The target is DNA-directed RNA polymerase subunit alpha from Planctomycetota, possibly just one domain of it.

Target sequence: MARTRIPLDQQWVAEQKKTRMLASAVAELELDVRTVNGLEEAGVLYVSELIELTRAELDRIPNFGSKSVERIIQVLGEHGLALRSSWSSPAR

Starting antibody Fv, numbered sequentially along each chain: VH: EVQLVESGGGLVQPGRSLRLSCAASGFTVSDSYMHWVRQAPGKGLEWVSGIYSISGLTGYADSVKGRFTISRDNAKNSLYLQMNSLRAEDTALYYCAKDSRTGFILISGIDVWGQGTMVTVSS VL: DIQMTQSPSSVSASVGDRVTITCRATQGVKKRLAWYQQKPGKAPKLLIYAADKLQSGVPSRFSGSGSGTDFTLTISSLQPEDFATYYCQQRLLPTFTFGGGTKVEIK

Backbone model:
Amino acid sequence: MARTRIPLDQQWVAEQKKTRMLASAVAELELDVRTVNGLEEAGVLYVSELIELTRAELDRIPNFGSKSVERIIQVLGEHGLALRSSWSSPAR
Amino acid sequence: EVQLVESGGGLVQPGRSLRLSCAASGFTVSDSYMHWVRQAPGKGLEWVSGIYSISGLTGYADSVKGRFTISRDNAKNSLYLQMNSLRAEDTALYYCAKDSRTGFILISGIDVWGQGTMVTVSS
Amino acid sequence: DIQMTQSPSSVSASVGDRVTITCRATQGVKKRLAWYQQKPGKAPKLLIYAADKLQSGVPSRFSGSGSGTDFTLTISSLQPEDFATYYCQQRLLPTFTFGGGTKVEIK
């Protein structure tokens, strides 16, 4: 192969970056130490786990302030990610 | 009640393929981390594959990577395991399994198992 | 894949005995470890999650401890219904490796 840039589709590159971010630890996000510690203490270690939470669930993490929650949402958004918007579970 | 029912097992020759199905009821498959776990006769449990709720990321044991594919169909509320290039060592009872969430622990442990479907790979 | 080594592979004990089962991981898994009980012909049952937290409906004679690489399941006073095979499972993404199992036989 004479060239190393296959594929060059920008959508494919963005999807690879998102996949890598989902596999990353929350400690690798640009969050302050207190916020990372709160997530890890609550049992949220990876970005792929963090996006499973709704905003309401994040608000209930002990010692989390609204600033911590807003920073999480902002940082996720910078990577094209978002918290779960709602649960889709059927009634029991 | 939460229930999982596996199907699609059987006797198959080495090198062939099978597709296992798991019908879920009492919950939405895409809201949970789902797994396939197998147990060879008289042997221990072996985790095979899993699929994440929101991200849809998949994971595989080294012994099945490249041969098995986990997927789900949200419209049918079902989980699947496509098994290609089957080998004798794949002979096992295959369980469909639902992970649980306890408090903020998102994948705390497998709390619902199906009855299993038997796969026998033999010439 | 992270390997999990359980010991002993089997144990014979009397009703009322304290039984201890250990698991060792080849890499640190923090507290991402679960314990399961499996009786013959049945699917496994979750006993302990997050290394040391008791699953709802599980008797208090079961307890777990450990972090990192070394983990212990303890049955403080063995009962006749505790005859089963016990498995640990590490749950540090992306894989969920089981230990080899420990068969508990009641004399």
């Amino acid at each position: 192969m004479a060239r190393t840039r296959i594929p060059l589709d920008q959508q494919w590159v963005a999807e690879q970056k998102k996949t890598r971010m989902l596999a990353s630890a929350v400690a690798e996000l640009e969050l302050d130490v207190r916020t990372v510690n709160g997530l890890e203490e609550a049992g949220v270690l990876y970005v792929s786990e963090l996006i499973e939470l709704t905003r309401a669930e994040l608000d209930r993490i002990p010692n989390f302030g609204s600033k911590s929650v807003e920073r999480i949402i902002q940082v996720l958004g910078e990577h094209g990610l978002a918290l779960r918007s709602s649960w889709s579970s059927p009634a029991r | 009640e939460v229930q999982l029912v596996e199907s699609g097992g059987g006797l198959v020759q080495p090198g062939r393929s099978l597709r296992l199905s798991c019908a879920a009821s009492g919950f939405t498959v895409s809201d949970s981390y789902m797994h396939w776990v197998r147990q060879a006769p008289g042997k221990g449990l072996e985790w095979v594959s899993g699929i994440y709720s929101i991200s849809g990321l998949t994971g595989y044991a080294d012994s099945v990577k490249g041969r098995f594919t986990i997927s789900r169909d949200n419209a049918k509320n079902s989980l699947y395991l496509q098994m290609n290039s089957l080998r004798a060592e794949d002979t096992a009872l295959y369980y469909c399994a639902k992970d649980s969430r306890t408090g903020f622990i998102l994948i705390s442990g497998i709390d619902v198992w199906g009855q299993g479907t038997m796969v026998t790979v033999s010439s | 894949d992270i390997q999990m080594t359980q010991s002993p592979s089997s144990v014979s004990a009397s009703v009322g005995d304290r039984v201890t089962i250990t698991c060792r991981a080849t890499q640190g898994v923090k507290k991402r470890l679960a314990w399961y009980q499996q009786k013959p012909g049945k699917a496994p049952k979750l006993l302990i999650y997050a290394a040391d937290k008791l699953q709802s409906g599980v008797p208090s004679r079961f307890s777990g401890s450990g972090s990192g690489t070394d983990f212990t399941l303890t049955i403080s006073s063995l009962q006749p219904e505790d005859f089963a095979t016990y498995y640990c499972q590490q749950r540090l993404l992306p894989t969920f490796t089981f230990g080899g199992g420990t068969k508990v036989e009641i004399k």

None of these binders has been made or tested, so every structure and outcome is a prediction.

We begin with light Arg32Ala. This arginine forms a salt bridge with the target's Glu49, rests on its Leu45 and hydrogen-bonds to its Gly43 backbone. After the mutation, predicted affinity is lower. The model cannot place the variant reliably, but alanine presumably lacks the reach and charge for those contacts. The starting design remains the current lead.

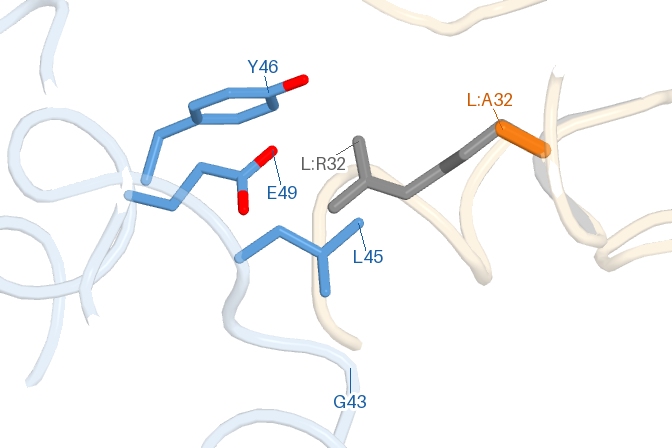
Light Arg32Ala is overlaid on the starting pose, with the old side chain gray, the new one orange and target Gly43, Leu45, Tyr46 and Glu49 blue. The close-ups each come from a single predicted structure, whose polar contacts are dashed; some don't hold up in repeat predictions, and the text doesn't count them.

The second trial is heavy Ser53Gly, at a serine that hydrogen-bonds to target Glu52. From what the model says, it likely enhances binding greatly. Glycine only grazes Glu52, but the heavy Asp31 backbone now bonds to target Arg84, and heavy Ser55 meets target Ser48. Perhaps glycine's small size and flexibility let the loop settle better. This becomes the current lead.

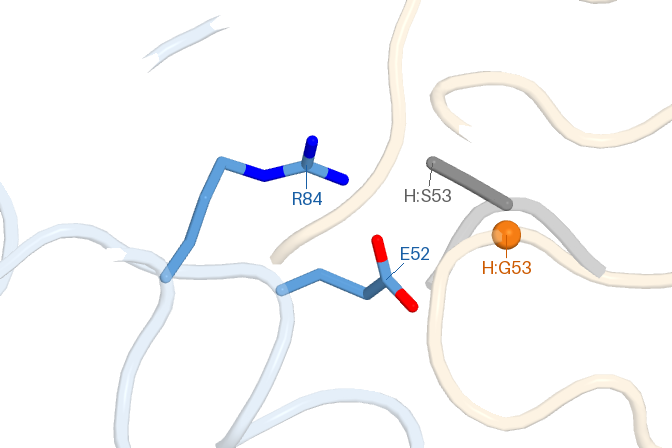
Heavy Ser53Gly is shown with target Glu52 and Arg84.

Next comes heavy Gly26Met/Thr28Asn/Ile54His/Arg101Asn. The first two positions lie by the target's tail, from Ser88 to Pro90. Heavy Ile54 packs against target Ile51, Glu52 and Arg84, while heavy Arg101 pairs with target Glu57 and leans on Trp87. For this variant, the predicted strength of binding shrinks. New hydrogen bonds reach the tail, but the isoleucine's packing and the arginine's salt bridge disappear, which probably costs more. We keep the current lead.

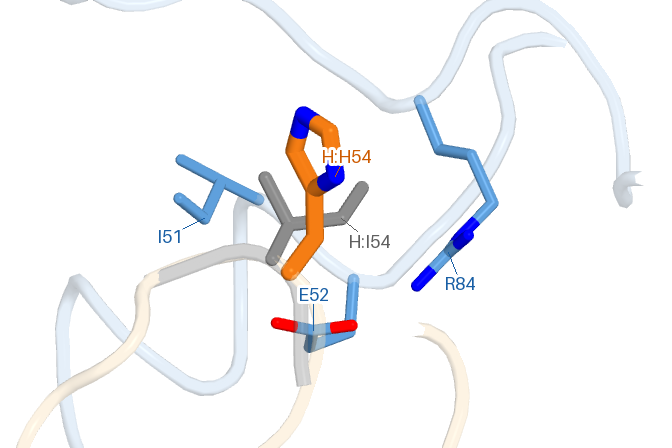
Heavy Ile54His is shown with target Ile51, Glu52 and Arg84.

Now take heavy Ile105Pro/Leu106Phe/Ile107Arg with light Leu92Gly. The three heavy residues, in CDR-H3, have no steady target contact, and the light leucine touches target Tyr46. Here's what the set does in the model: it raises affinity. Heavy Phe106 lies against target Glu49, Glu52 and Leu53, while the other new residues make little or no contact. The broad ring is a plausible reason, though no trial isolates it. All four mutations carry forward.

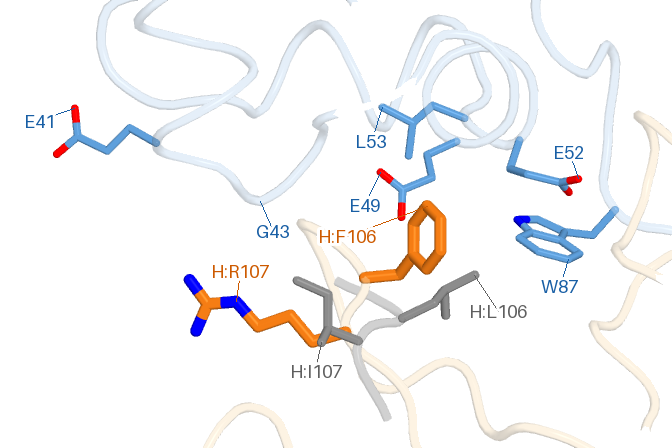
Heavy Leu106Phe/Ile107Arg appears with target Glu41, Glu49, Glu52 and Leu53.

The fifth trial combines heavy Asp31Glu/Leu57Thr/Arg101Phe with light Arg32Glu. Heavy Asp31, heavy Arg101 and light Arg32 form salt bridges with target Arg84, Glu57 and Glu49, respectively, and heavy Leu57 covers target Leu22 and Ala23. Introducing these mutations is expected to lower binding sharply. No dependable complex emerges, and we drop them. Removing two positive charges from an acidic surface, and making one of them negative, is a likely contributor.

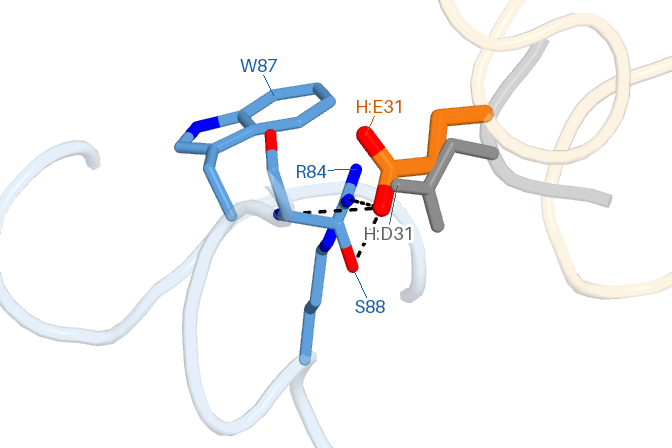
Heavy Asp31Glu appears with target Arg84, Trp87 and Ser88.

Consider heavy Ile54Asn alone, at the CDR-H2 residue lying against target Ile51, Glu52 and Arg84. After this mutation, computed affinity is lower. Asparagine adds a hydrogen bond to the Ile51 backbone but stops packing against Glu52 and Arg84, suggesting that the packing is worth more than the bond. The current lead stands.

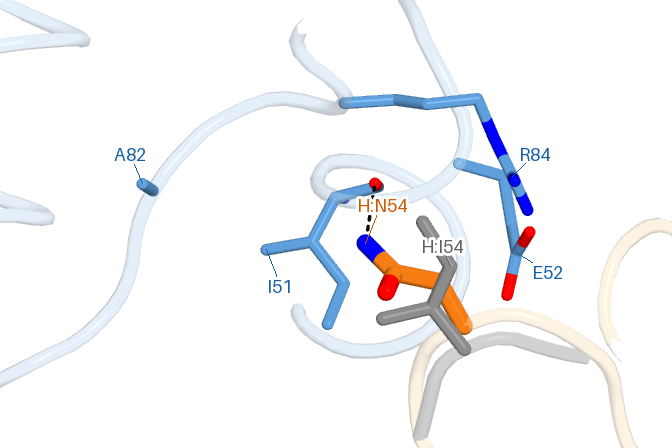
Heavy Ile54Asn is drawn with target Ile51, Glu52, Ala82 and Arg84.

The seventh trial is heavy Tyr52Phe/Ile54Arg with light Gln55His/Pro94Leu. It replaces that same isoleucine, a tyrosine that skims target Glu52, and two light residues without steady contacts. According to the model, it likely enhances binding. Heavy Arg54 keeps the packing against target Glu52 and Arg84 and hydrogen-bonds to the backbones of target Ile51 and Ala82. Its long stem and polar tip seem to do both jobs, although the other mutations may share the credit. This is now the current lead.

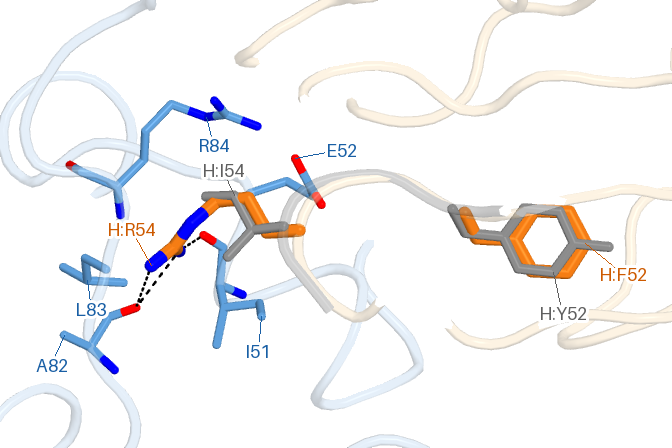
Heavy Tyr52Phe/Ile54Arg is drawn with target Ile51, Glu52, Ala82 and Arg84.

Then we have heavy Arg54Ile/Pro105Ile/Phe106Ile/Arg107Asn. Besides the arginine we just met, it changes a proline grazing target Ala42, the ring on target Glu49 and Glu52, and heavy Arg107, which now pairs with Glu49. For this variant, the predicted strength of binding persists at about the same level. Both heavy Ile54 and heavy Ile106 still pack, and heavy Asn107 hydrogen-bonds to target Glu49, so they may be adequate substitutes. The current lead is unchanged.

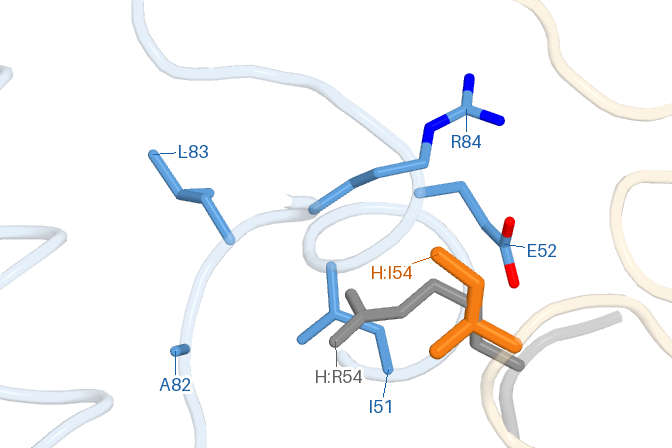
Heavy Arg54Ile is shown with target Ile51, Glu52, Ala82 and Arg84.

The ninth trial is heavy Gly26Asp/Tyr33Phe/Leu57Tyr/Arg101Leu. On the target, the glycine brushes Pro90, the tyrosine touches Glu52, the leucine covers Leu22 and Ala23, and the arginine engages Glu52, Glu57 and Trp87. Here's what this does to the binder: it lowers predicted affinity steeply. With no trustworthy structure, we can only suspect the lost salt bridge or crowding near target Leu22. Nothing carries forward.

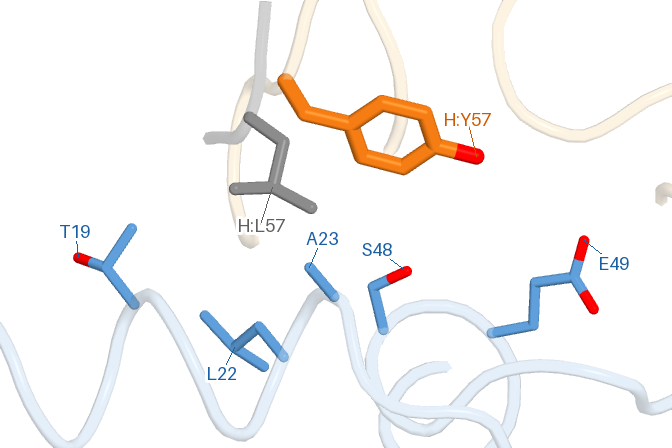
Heavy Leu57Tyr appears with target Thr19, Leu22, Ala23, Ser48 and Glu49.

Next is heavy Phe27Tyr/Arg54Glu/Leu57Gly/Phe104Ser. Heavy Phe27 skims target Pro90, heavy Arg54 and Leu57 hold the contacts we have seen, and heavy Phe104 sits on target Ala42 and Ile61. Introducing the set is predicted to lower binding greatly, and the binding geometry becomes uncertain. Two hydrophobic side chains are gone, and glutamate cannot donate arginine's hydrogen bonds; either could matter. We stay with the current lead.

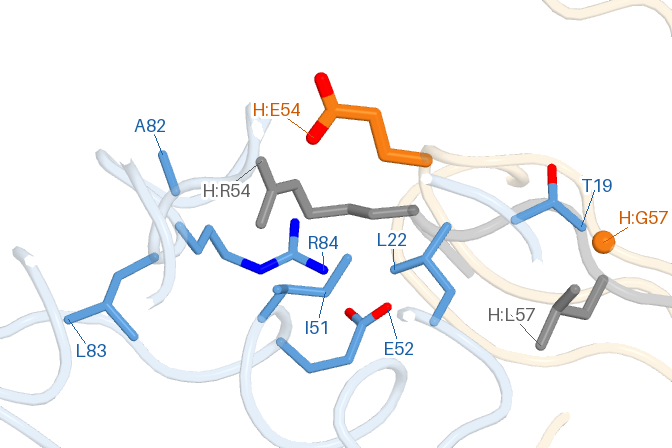
Heavy Arg54Glu/Leu57Gly is overlaid on the current lead's pose, with target Leu22, Ile51, Glu52, Ala82 and Arg84.

The eleventh trial joins heavy Thr28Pro/Asp31Tyr/Arg54Lys to light Arg32Gln. On the target, the threonine touches Ser88, the aspartate grips Arg84 and Ser88, the heavy arginine bonds to Ile51 and Ala82, and the light arginine pairs with Glu49. After these mutations, modelled affinity is much lower. The aspartate's and light arginine's salt bridges vanish, and lysine neither makes those two bonds nor packs against target Glu52 and Arg84. A new bridge from light Lys30 to target Glu40 apparently cannot compensate. We set the variant aside.

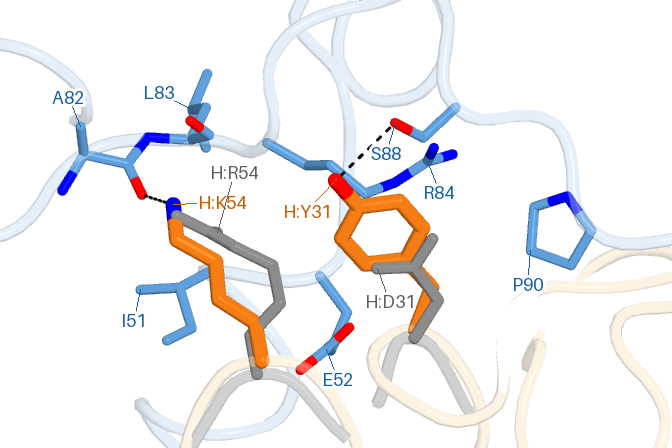
Heavy Asp31Tyr/Arg54Lys appears with target Ile51, Glu52, Ala82, Arg84 and Ser88.

Now consider heavy Arg54Lys/Ser55Arg/Leu57Ile/Phe104Ser. Beside heavy Arg54, the serine and leucine share target Leu22, while the phenylalanine covers target Ala42 and Ile61. From what the model says, this likely diminishes binding severely. No reliable arrangement is found, so crowding at heavy position 55 and loss of the ring are only candidate explanations. The current lead stays.

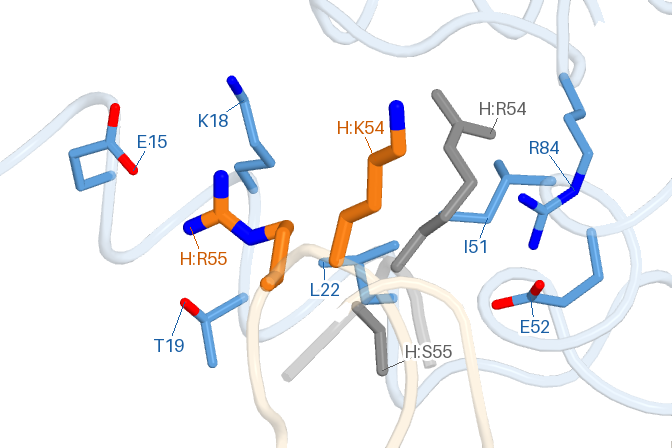
Heavy Arg54Lys/Ser55Arg is overlaid on the current lead's pose, with target Lys18, Leu22, Ile51, Glu52 and Arg84.

The thirteenth trial is heavy Arg54Gly alone, changing the side chain that reaches target Ile51, Glu52, Ala82 and Arg84. For this variant, the computed strength of binding shrinks. Glycine retains only its backbone hydrogen bond to Glu52, and heavy Asp31 loses its backbone bond to target Arg84. The side chain thus seems to contribute, and we keep it.

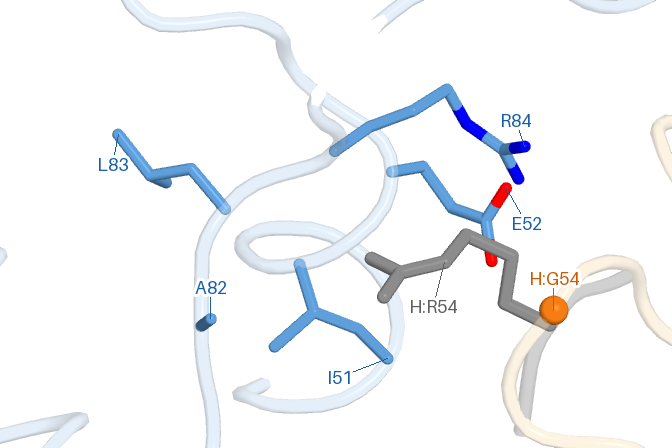
Heavy Arg54Gly is drawn with target Ile51, Glu52, Ala82 and Arg84.

Then comes heavy Thr28Leu/Gly103Thr/Pro105Tyr/Arg107Asn. The threonine rests on target Ser88, the glycine and proline make little or no contact, and the arginine pairs with target Glu49. Here's what the set does: it keeps predicted affinity about unchanged. All four new residues only brush the target, suggesting that this salt bridge is dispensable, perhaps because light Arg32 also pairs with Glu49. The current lead holds.

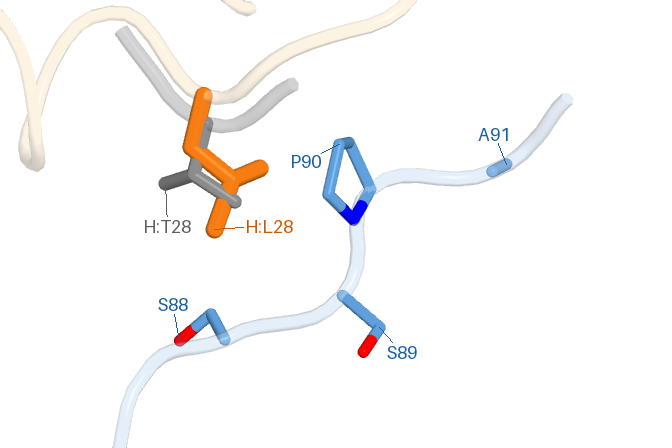
Heavy Thr28Leu is shown with target Ser88, Ser89, Pro90 and Ala91.

The fifteenth trial is heavy Phe27Leu/Asp31Asn/Leu57Tyr/Phe106Lys. In order, the old residues graze target Pro90, grip Arg84 and Ser88, cover Leu22 and Ala23, and lie on Glu49 and Glu52. Introducing these mutations is expected to lower binding greatly. The model settles on no clear complex; neutralizing the aspartate or disturbing either packing site could be responsible. We adopt none of them.

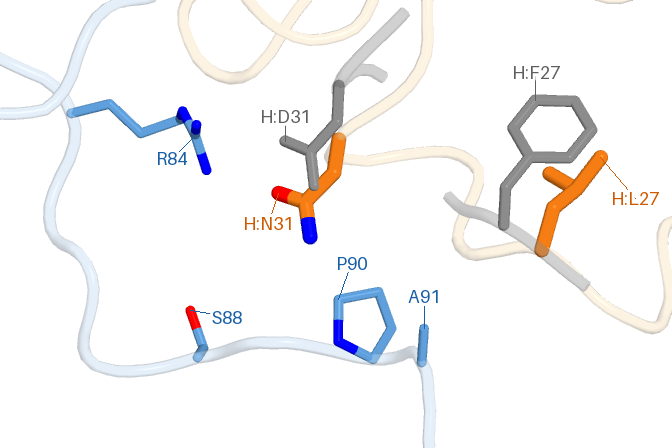
Heavy Phe27Leu/Asp31Asn appears with target Arg84, Ser88, Pro90 and Ala91.

The best design is therefore the one from the seventh trial, predicted to bind far better than the start and with a confidently modelled interface. It carries heavy Tyr52Phe/Ser53Gly/Ile54Arg/Ile105Pro/Leu106Phe/Ile107Arg and light Gln55His/Leu92Gly/Pro94Leu.

Final sequence: VH: EVQLVESGGGLVQPGRSLRLSCAASGFTVSDSYMHWVRQAPGKGLEWVSGIFGRSGLTGYADSVKGRFTISRDNAKNSLYLQMNSLRAEDTALYYCAKDSRTGFPFRSGIDVWGQGTMVTVSS VL: DIQMTQSPSSVSASVGDRVTITCRATQGVKKRLAWYQQKPGKAPKLLIYAADKLHSGVPSRFSGSGSGTDFTLTISSLQPEDFATYYCQQRGLLTFTFGGGTKVEIK

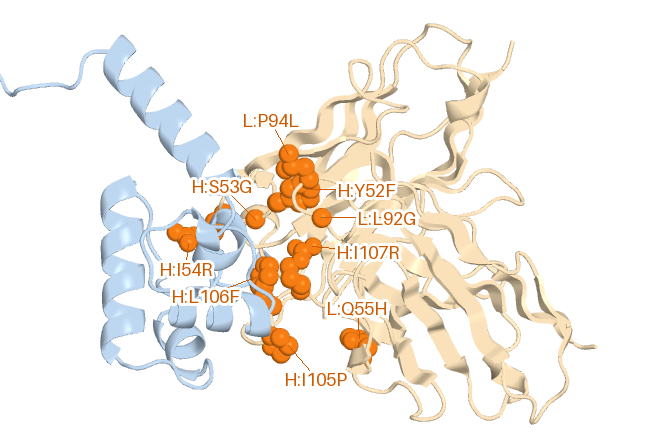
The whole final complex shows the target in pale blue, the binder in pale orange and the side chains that differ from the start as orange spheres.

So what does this target want? In CDR-H2, the predictions favor glycine at heavy 53 and, at heavy 54, a side chain that packs against target Glu52 and Arg84, as arginine and isoleucine do. They also favor arginine at light 32, facing target Glu49. Single mutations support all three positions.

With less certainty, since these changed only in groups, they favor aspartate at heavy 31 for target Arg84 and Ser88, arginine at heavy 101 for target Glu57, and hydrophobic packing from heavy Leu57, Phe104 and either phenylalanine or isoleucine at 106. Heavy 105 and 107 look tolerant. The things to avoid are glycine or asparagine at heavy 54, removing the charges at heavy 31, heavy 101 or light 32, and trading hydrophobic contacts for small or polar side chains.